The target was a phosphotransferase system HPr family protein from Desulfomonile tiedjei. The site took in its N-terminal loop, the strand that follows, part of a neighbouring strand and one face of a helix.

Target sequence: MILNYELLETKLTVSNELGLHARVATMMVQAMQNYSSQVTLVKDGVEVDARSVLGLLLLAATPGCEITVRAYGPDSEQAIQEISRLIQNEEPEKG

The starting nanobody (VHH): EVQLVESGGGVVQPGGSLRLSCVASRIDISDRSMAWYRQTPGNQRDWLATIGISDRPSYADSVKGRFTVSRDNAKNTVYLQMNSLRPEDTALYYCRDGFYGYWGQGTLVTVSS

Here is the predicted structure of the unmutated complex.
């Protein structure tokens, strides 16, 4: 069997209080270093690399907006779950 | 609490066709990828096909051209149309949710003459 990975897509709501701001974007880029999958986020037709802080900030994903996460690779499910945690949870230092 | 219920499996002759269904409850399939896998005894589950949010499908090489994945979001249901079936397609077929990774209980497909 030739290695084939499925492309997983999931629509998520940004519920983090401050949205996808600089701190969350940095945390996301750092977290993606632990995964092999290619991961992008899509908002309003704009698709950005989850490993690009500038790209993530350009989405302007505020609380309450919906984004689509697209992941391709051997750990795509785990990568999506980590992104879900980061955009739906409050920042750790607020707690 | 989340359930994925596969159906449509059965016994079919080589070259035949079957259409599998997967009805989801307590999740909305319209906001995530949904996938089909199959498993033979003693082996890991093999990925077959995935249908994305925009109804964009992808397939494993072993089934490309013979199997077609689709969805009906109004019925919260995913389908797998299987054509030109071969004895090696005999397996337990599973539906999987692409976000949480829930599995159904499977539906058995037997291809034999």

None of these binders was made or assayed, so every structure and outcome here is a prediction. Residues are numbered sequentially along each chain, without an antibody numbering scheme.

In the starting model, the binder's Asp31 and Ser33 in CDR1 paired backbone to backbone with the target's Lys11 and Glu9. Its Tyr37, Trp47 and Thr50 hydrogen-bonded to the target's Glu6. In CDR3, Arg96 formed a salt bridge with the target's Glu77, and Phe99 lay between strand and helix. Each mutant was built on the best design so far, the incumbent, and compared with it.

## Mutant 1: Thr50His

Thr50His was predicted to be harmful. The CDR2 threonine had hydrogen-bonded to the target's Glu6, and with histidine there the complex could not be modelled reliably. The larger ring may not have suited the interface as it was then arranged.

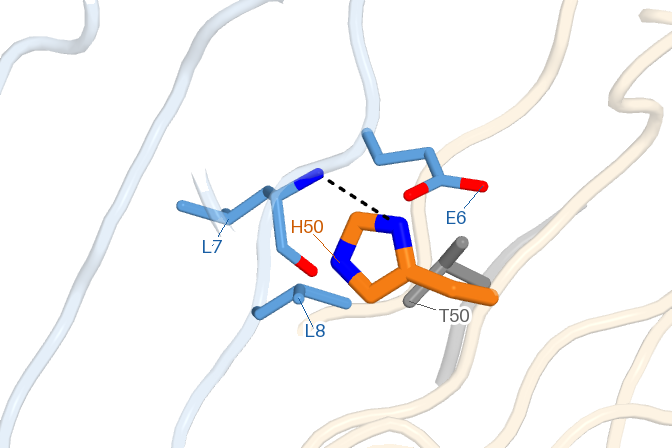
Thr50His beside the target's Glu6, Leu7 and Leu8, with the old side chain gray, the new one orange and target residues blue. Dashes in these pictures mark polar contacts in a single prediction; the description keeps to bonds found in a majority of the models.

## Mutant 2: Ser33Glu/Tyr100Val

With Ser33Glu/Tyr100Val, the modelled interface deteriorated badly, and no dependable binding mode emerged. Ser33 had bonded to the backbone of the target's Glu9 through both main chain and hydroxyl, whereas Tyr100 in CDR3 only grazed the target's Gln81. A long acidic side chain beside Glu9 was the likelier culprit, though the edits were not separated.

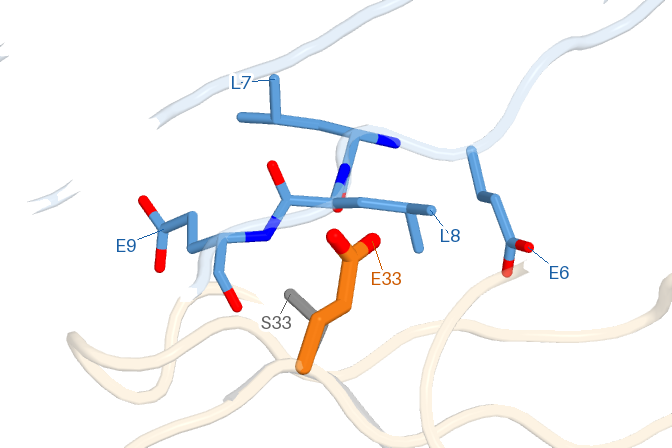
Ser33Glu, overlaid on the earlier design's pose, with the target's Glu6, Leu7, Leu8 and Glu9.

## Mutant 3: Gly52Leu

Gly52Leu outperformed the incumbent in silico and replaced it. The CDR2 glycine had hardly reached the target's Glu9, while leucine rested against both Leu7 and Glu9, probably filling vacant space with nonpolar surface.

Elsewhere, the binder's Thr50 lost its bond to Glu6, Ser33 lost contact with Leu8, and Arg56 no longer sat near the target's like-charged Arg70, which may also have helped.

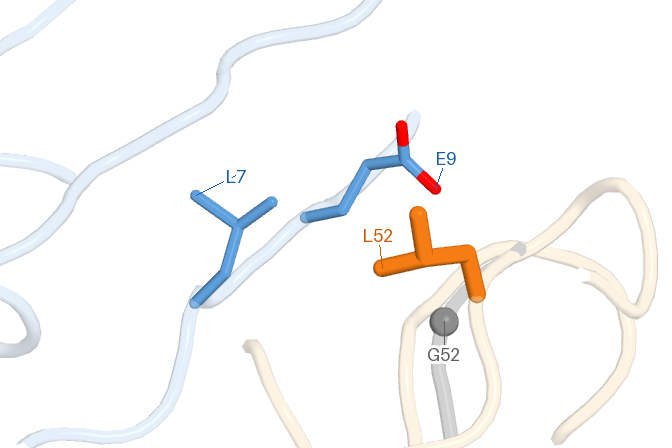
Gly52Leu with the target's Leu7 and Glu9.

## Mutant 4: Thr50Lys/Arg96His

Thr50Lys/Arg96His was a far poorer predicted binder, with no trustworthy placement on the target. Thr50 had only skimmed the target's Glu6 and Leu7, but Arg96 had supplied the salt bridge to Glu77. Histidine is shorter and mostly neutral, so it would replace that poorly, and lysine may have been awkward at 50. Either edit could have been responsible.

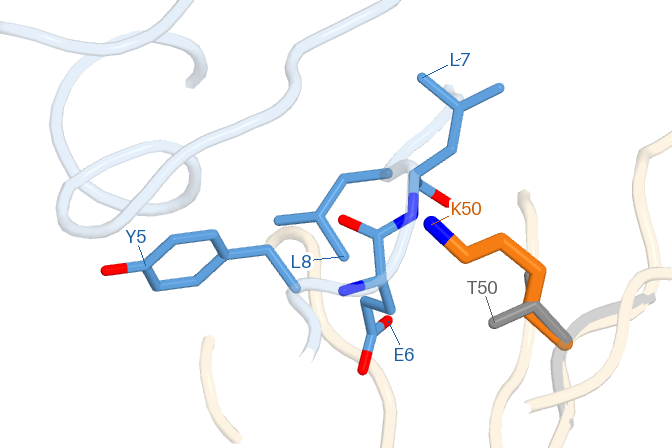
Thr50Lys, superimposed on the earlier pose, near the target's Tyr5, Glu6, Leu7 and Leu8.

## Mutant 5: Thr50His/Ile53Leu

The modelled interface improved with Thr50His/Ile53Leu, and both edits were carried forward. Unlike the threonine, His50 sat firmly against the target's Glu6 and Leu7 and hydrogen-bonded to the Leu7 backbone. Leu53, also in CDR2, kept isoleucine's main-chain bond and contact with the target's Glu9 but gave up Thr10 and Lys11. The binder's Trp47 also gained contact with Tyr5, and Arg96 added a salt bridge to Glu6.

Histidine alone had hurt the starting design, so its value apparently depended on Leu52, Leu53 or both.

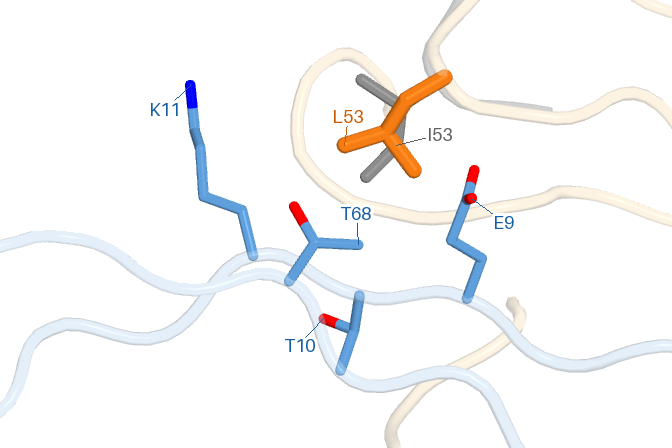
Ile53Leu with the target's Glu9, Thr10, Lys11 and Thr68.

## Mutant 6: Leu53Tyr

Leu53Tyr underperformed by a wide margin in silico. Tyrosine preserved the interactions with the target's Glu9, reached Thr10, Lys11 and Thr68, and hydrogen-bonded to Thr68. However, the binder's Tyr37 no longer nestled against Glu6. The bulky ring may have shifted the binder, but the added contacts alone would not have suggested such a loss.

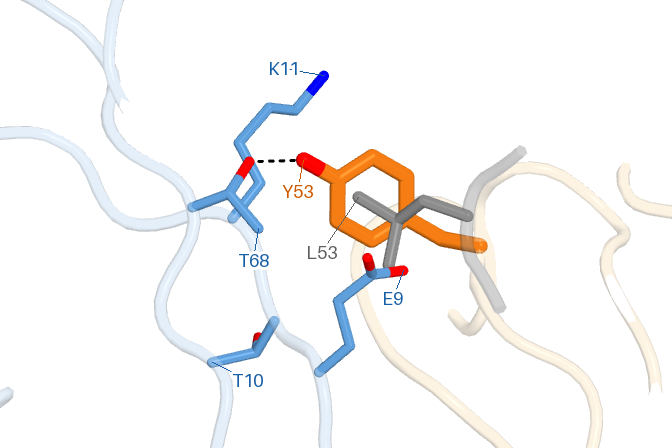
Leu53Tyr with the target's Glu9, Thr10, Lys11 and Thr68.

## Mutant 7: Gly101Asn

Gly101Asn was predicted to be very harmful. Glycine and asparagine at this CDR3 position both merely brushed the target's Glu77, so the contacts offered no explanation.

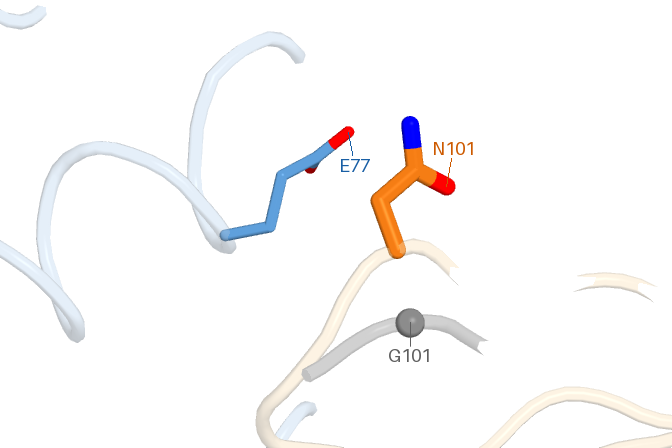
Gly101Asn near the target's Glu77.

## Mutant 8: Gly101Met

Gly101Met came out as harmless in the prediction, but with no gain the glycine stayed. Methionine reached the target's Leu8 and Glu77, while the binder's Phe99 lost contact with Ile80, perhaps an even trade. Since this larger residue was tolerated, size alone was unlikely to have been asparagine's problem.

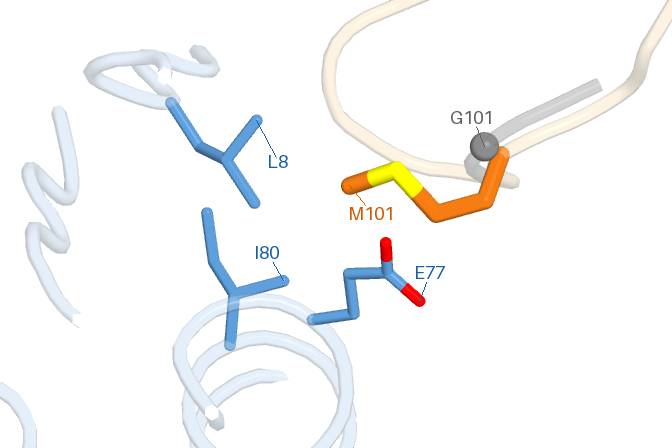
Gly101Met with the target's Leu8, Glu77 and Ile80.

## Mutant 9: His50Thr/Phe99Leu

His50Thr/Phe99Leu made a much poorer predicted binder, and its position on the target was uncertain. It removed the histidine that bonded to the target's Leu7 backbone, along with the phenyl ring that touched Thr10, Leu12, Ile80, Gln81 and Ser84. With both ends of the interface altered, neither edit could take the blame alone.

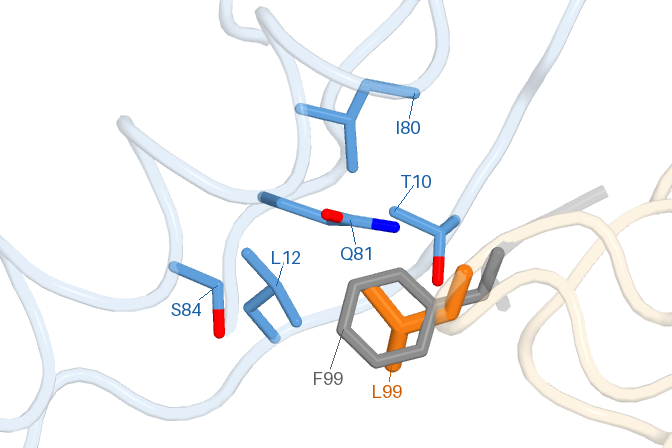
Phe99Leu with the target's Thr10, Leu12, Ile80, Gln81 and Ser84.

## Mutant 10: Phe99Tyr

Under Phe99Tyr, the modelled interface deteriorated sharply. Tyrosine retained most of phenylalanine's contacts and the main-chain bond to the target's Gln81, and added a hydrogen bond to Ser84, but no longer lay against Gln81. The hydroxyl may have displaced the ring or been costly to bury near Leu12 and Ile80.

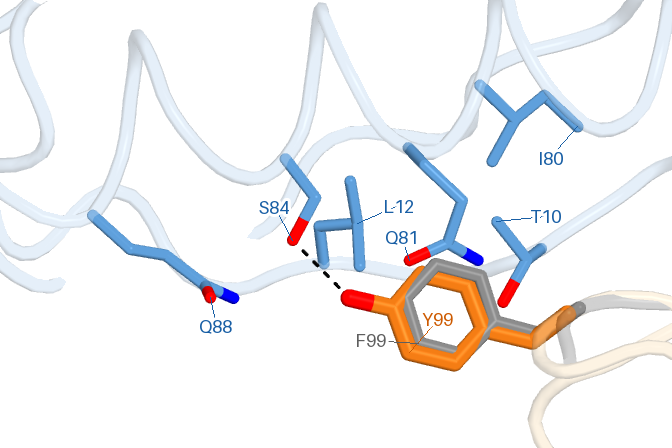
Phe99Tyr with the target's Thr10, Leu12, Ile80, Gln81, Ser84 and Gln88.

## Mutant 11: Ser54Ala

Ser54Ala underperformed heavily in silico and gave no credible complex. The serine had made only glancing contact with the target's Glu9, which did not account for the loss. Its hydroxyl might have helped hold CDR2 in shape.

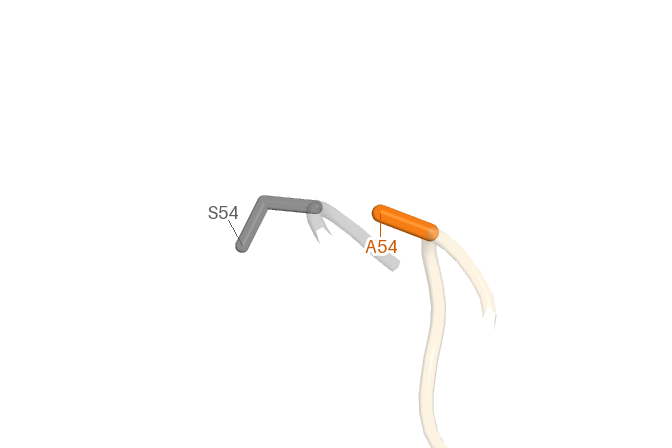
Ser54Ala, with no target residue close enough to be drawn.

## Mutant 12: Asp31Ser/Leu53Arg

Asp31Ser/Leu53Arg was predicted to be highly harmful, leaving the binding mode unresolved. Asp31 had made main-chain bonds to the target's Thr10 and Lys11 and lain against Lys11, while Leu53 had contacted Glu9. Removing an acid and adding a base near Lys11 could have been electrostatically unfavorable, though the edits' separate effects were unknown.

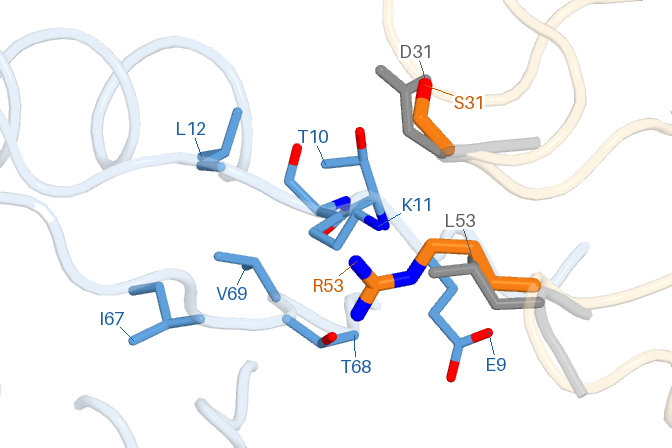
Leu53Arg and Asp31Ser, overlaid on the earlier pose, with the target's Glu9 to Leu12 and Ile67 to Val69.

## Mutant 13: Leu53Asp/Arg96His

Leu53Asp/Arg96His was also a far poorer predicted binder, for which no reliable arrangement was found. Aspartate put a negative charge where leucine had touched the target's Glu9, and histidine replaced the arginine bridging Glu6 and Glu77. Both plausibly clashed with the needs of this acidic surface, but neither was tried alone.

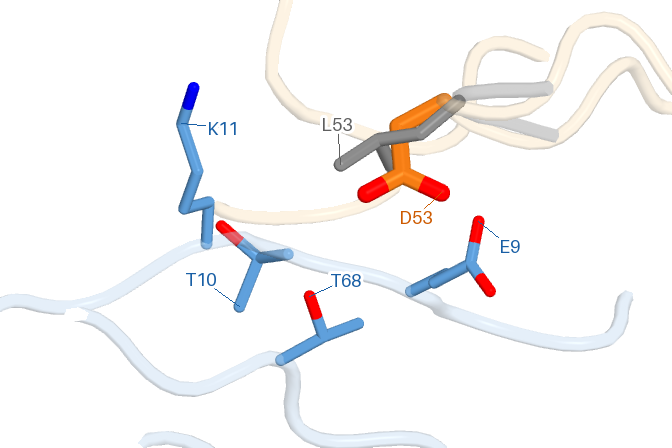
Leu53Asp, placed on the earlier pose, with the target's Glu9, Thr10, Lys11 and Thr68.

## Mutant 14: Ser33Trp

Ser33Trp caused the modelled interface to deteriorate severely, to the point that no placement was convincing. Serine had sat tight against the target's Glu9, bonding to its backbone. Tryptophan lacks that hydroxyl and was probably too large for the strand pairing, in line with the earlier mutant carrying glutamate here.

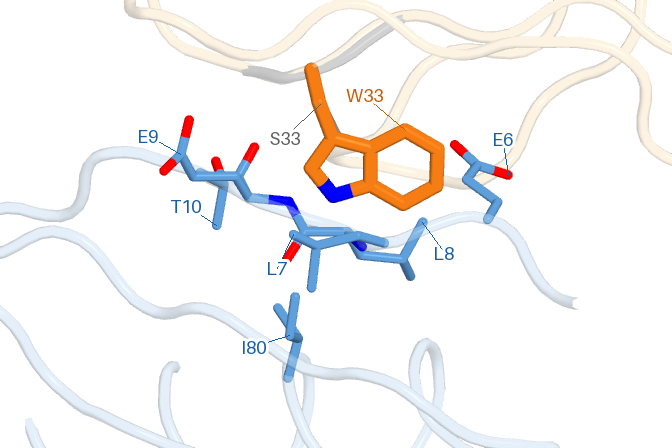
Ser33Trp, superimposed on the earlier pose, with the target's Glu6 to Thr10 and Ile80.

## Mutant 15: Phe99Pro

Phe99Pro was predicted to be helpful and became the incumbent. Proline abandoned phenylalanine's contacts with the target's Leu12, Ile80, Gln81 and Ser84, including the bond to Gln81, and settled against Leu8 and Thr10. The binder's Tyr100 now touched and hydrogen-bonded to Thr10. Proline restricts the backbone, so it may have held CDR3 in a shape that fitted the strand, making the large ring unnecessary.

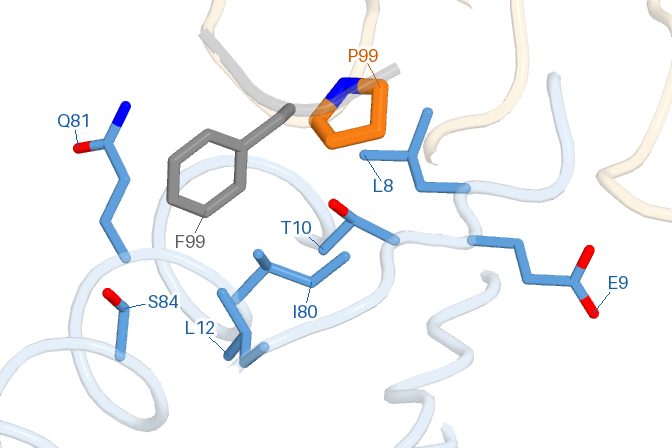
Phe99Pro with the target's Leu8, Glu9, Thr10, Leu12, Ile80, Gln81 and Ser84.

## Mutant 16: Tyr100Asn

Tyr100Asn performed about level with the incumbent in silico, and tyrosine was kept. Asparagine lost the contact and hydrogen bond with the target's Thr10 and only just reached Glu77 and Gln81. Meanwhile the binder's Asp31 gained a salt bridge with Lys11, which may have compensated.

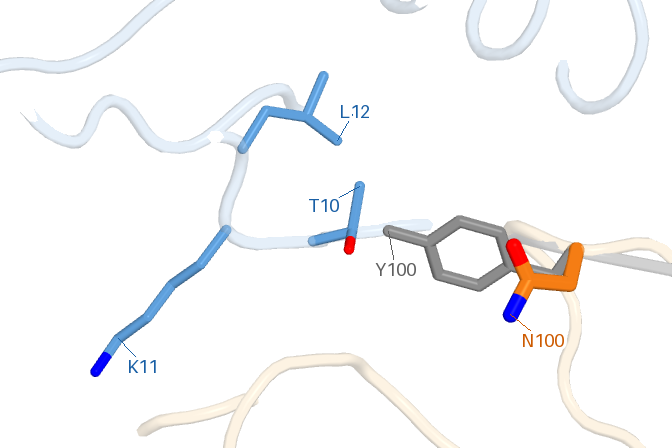
Tyr100Asn with the target's Thr10, Lys11 and Leu12.

## Mutant 17: His50Lys

His50Lys was a much poorer predicted binder and could not be placed with any certainty. Histidine had fitted against the target's Glu6 and Leu7 and bonded to the Leu7 backbone. Lysine's charge might seem suited to Glu6, but its long, flexible chain probably could not reproduce that fit.

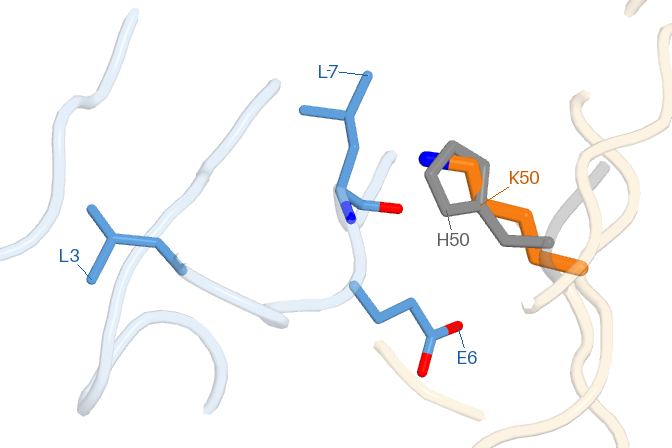
His50Lys near the target's Leu3, Glu6 and Leu7.

## The resulting design

The best design carried Thr50His/Gly52Leu/Ile53Leu/Phe99Pro. It was a far better predicted binder than the start, with a confidently modelled interface.

Its sequence: EVQLVESGGGVVQPGGSLRLSCVASRIDISDRSMAWYRQTPGNQRDWLAHILLSDRPSYADSVKGRFTVSRDNAKNTVYLQMNSLRPEDTALYYCRDGPYGYWGQGTLVTVSS

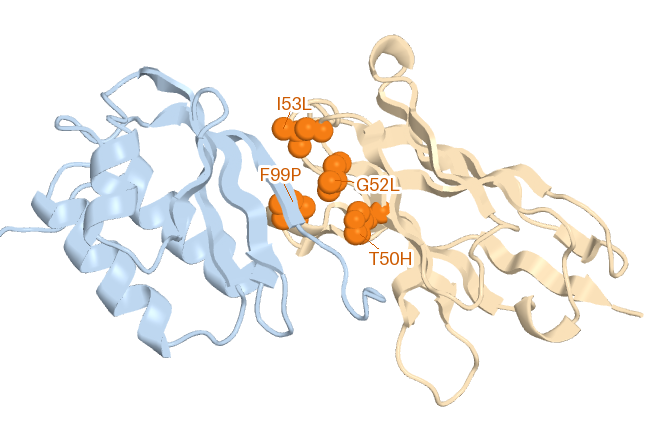
The whole final complex, with the target pale blue, the binder pale orange and side chains that differ from the start as orange spheres.

The predictions favored a binder that followed the target's strand closely. CDR1 carried the backbone pairing, with Asp31 against the target's Lys11 and a small Ser33 against Glu9. The binder's Tyr37, Trp47 and Arg96 surrounded the target's Glu6, and Arg96 also reached Glu77. Both mutants lacking that arginine fared badly, although each had a second edit.

In CDR2, the models preferred leucine at 52 over the target's Leu7 and Glu9, a medium aliphatic residue at 53 and serine at 54. Histidine at 50 was favored only in the company of both leucines. In CDR3, compact proline at 99 did better than aromatic rings reaching toward the helix, while 100 accepted tyrosine or asparagine and 101 glycine or methionine.

The predictions argued against bulk at 33, lysine at 50, tyrosine at 53 or 99, alanine at 54 and asparagine at 101, and more tentatively against charge at 33 or 53. They rewarded a close fit along the strand more consistently than extra contacts or hydrogen bonds.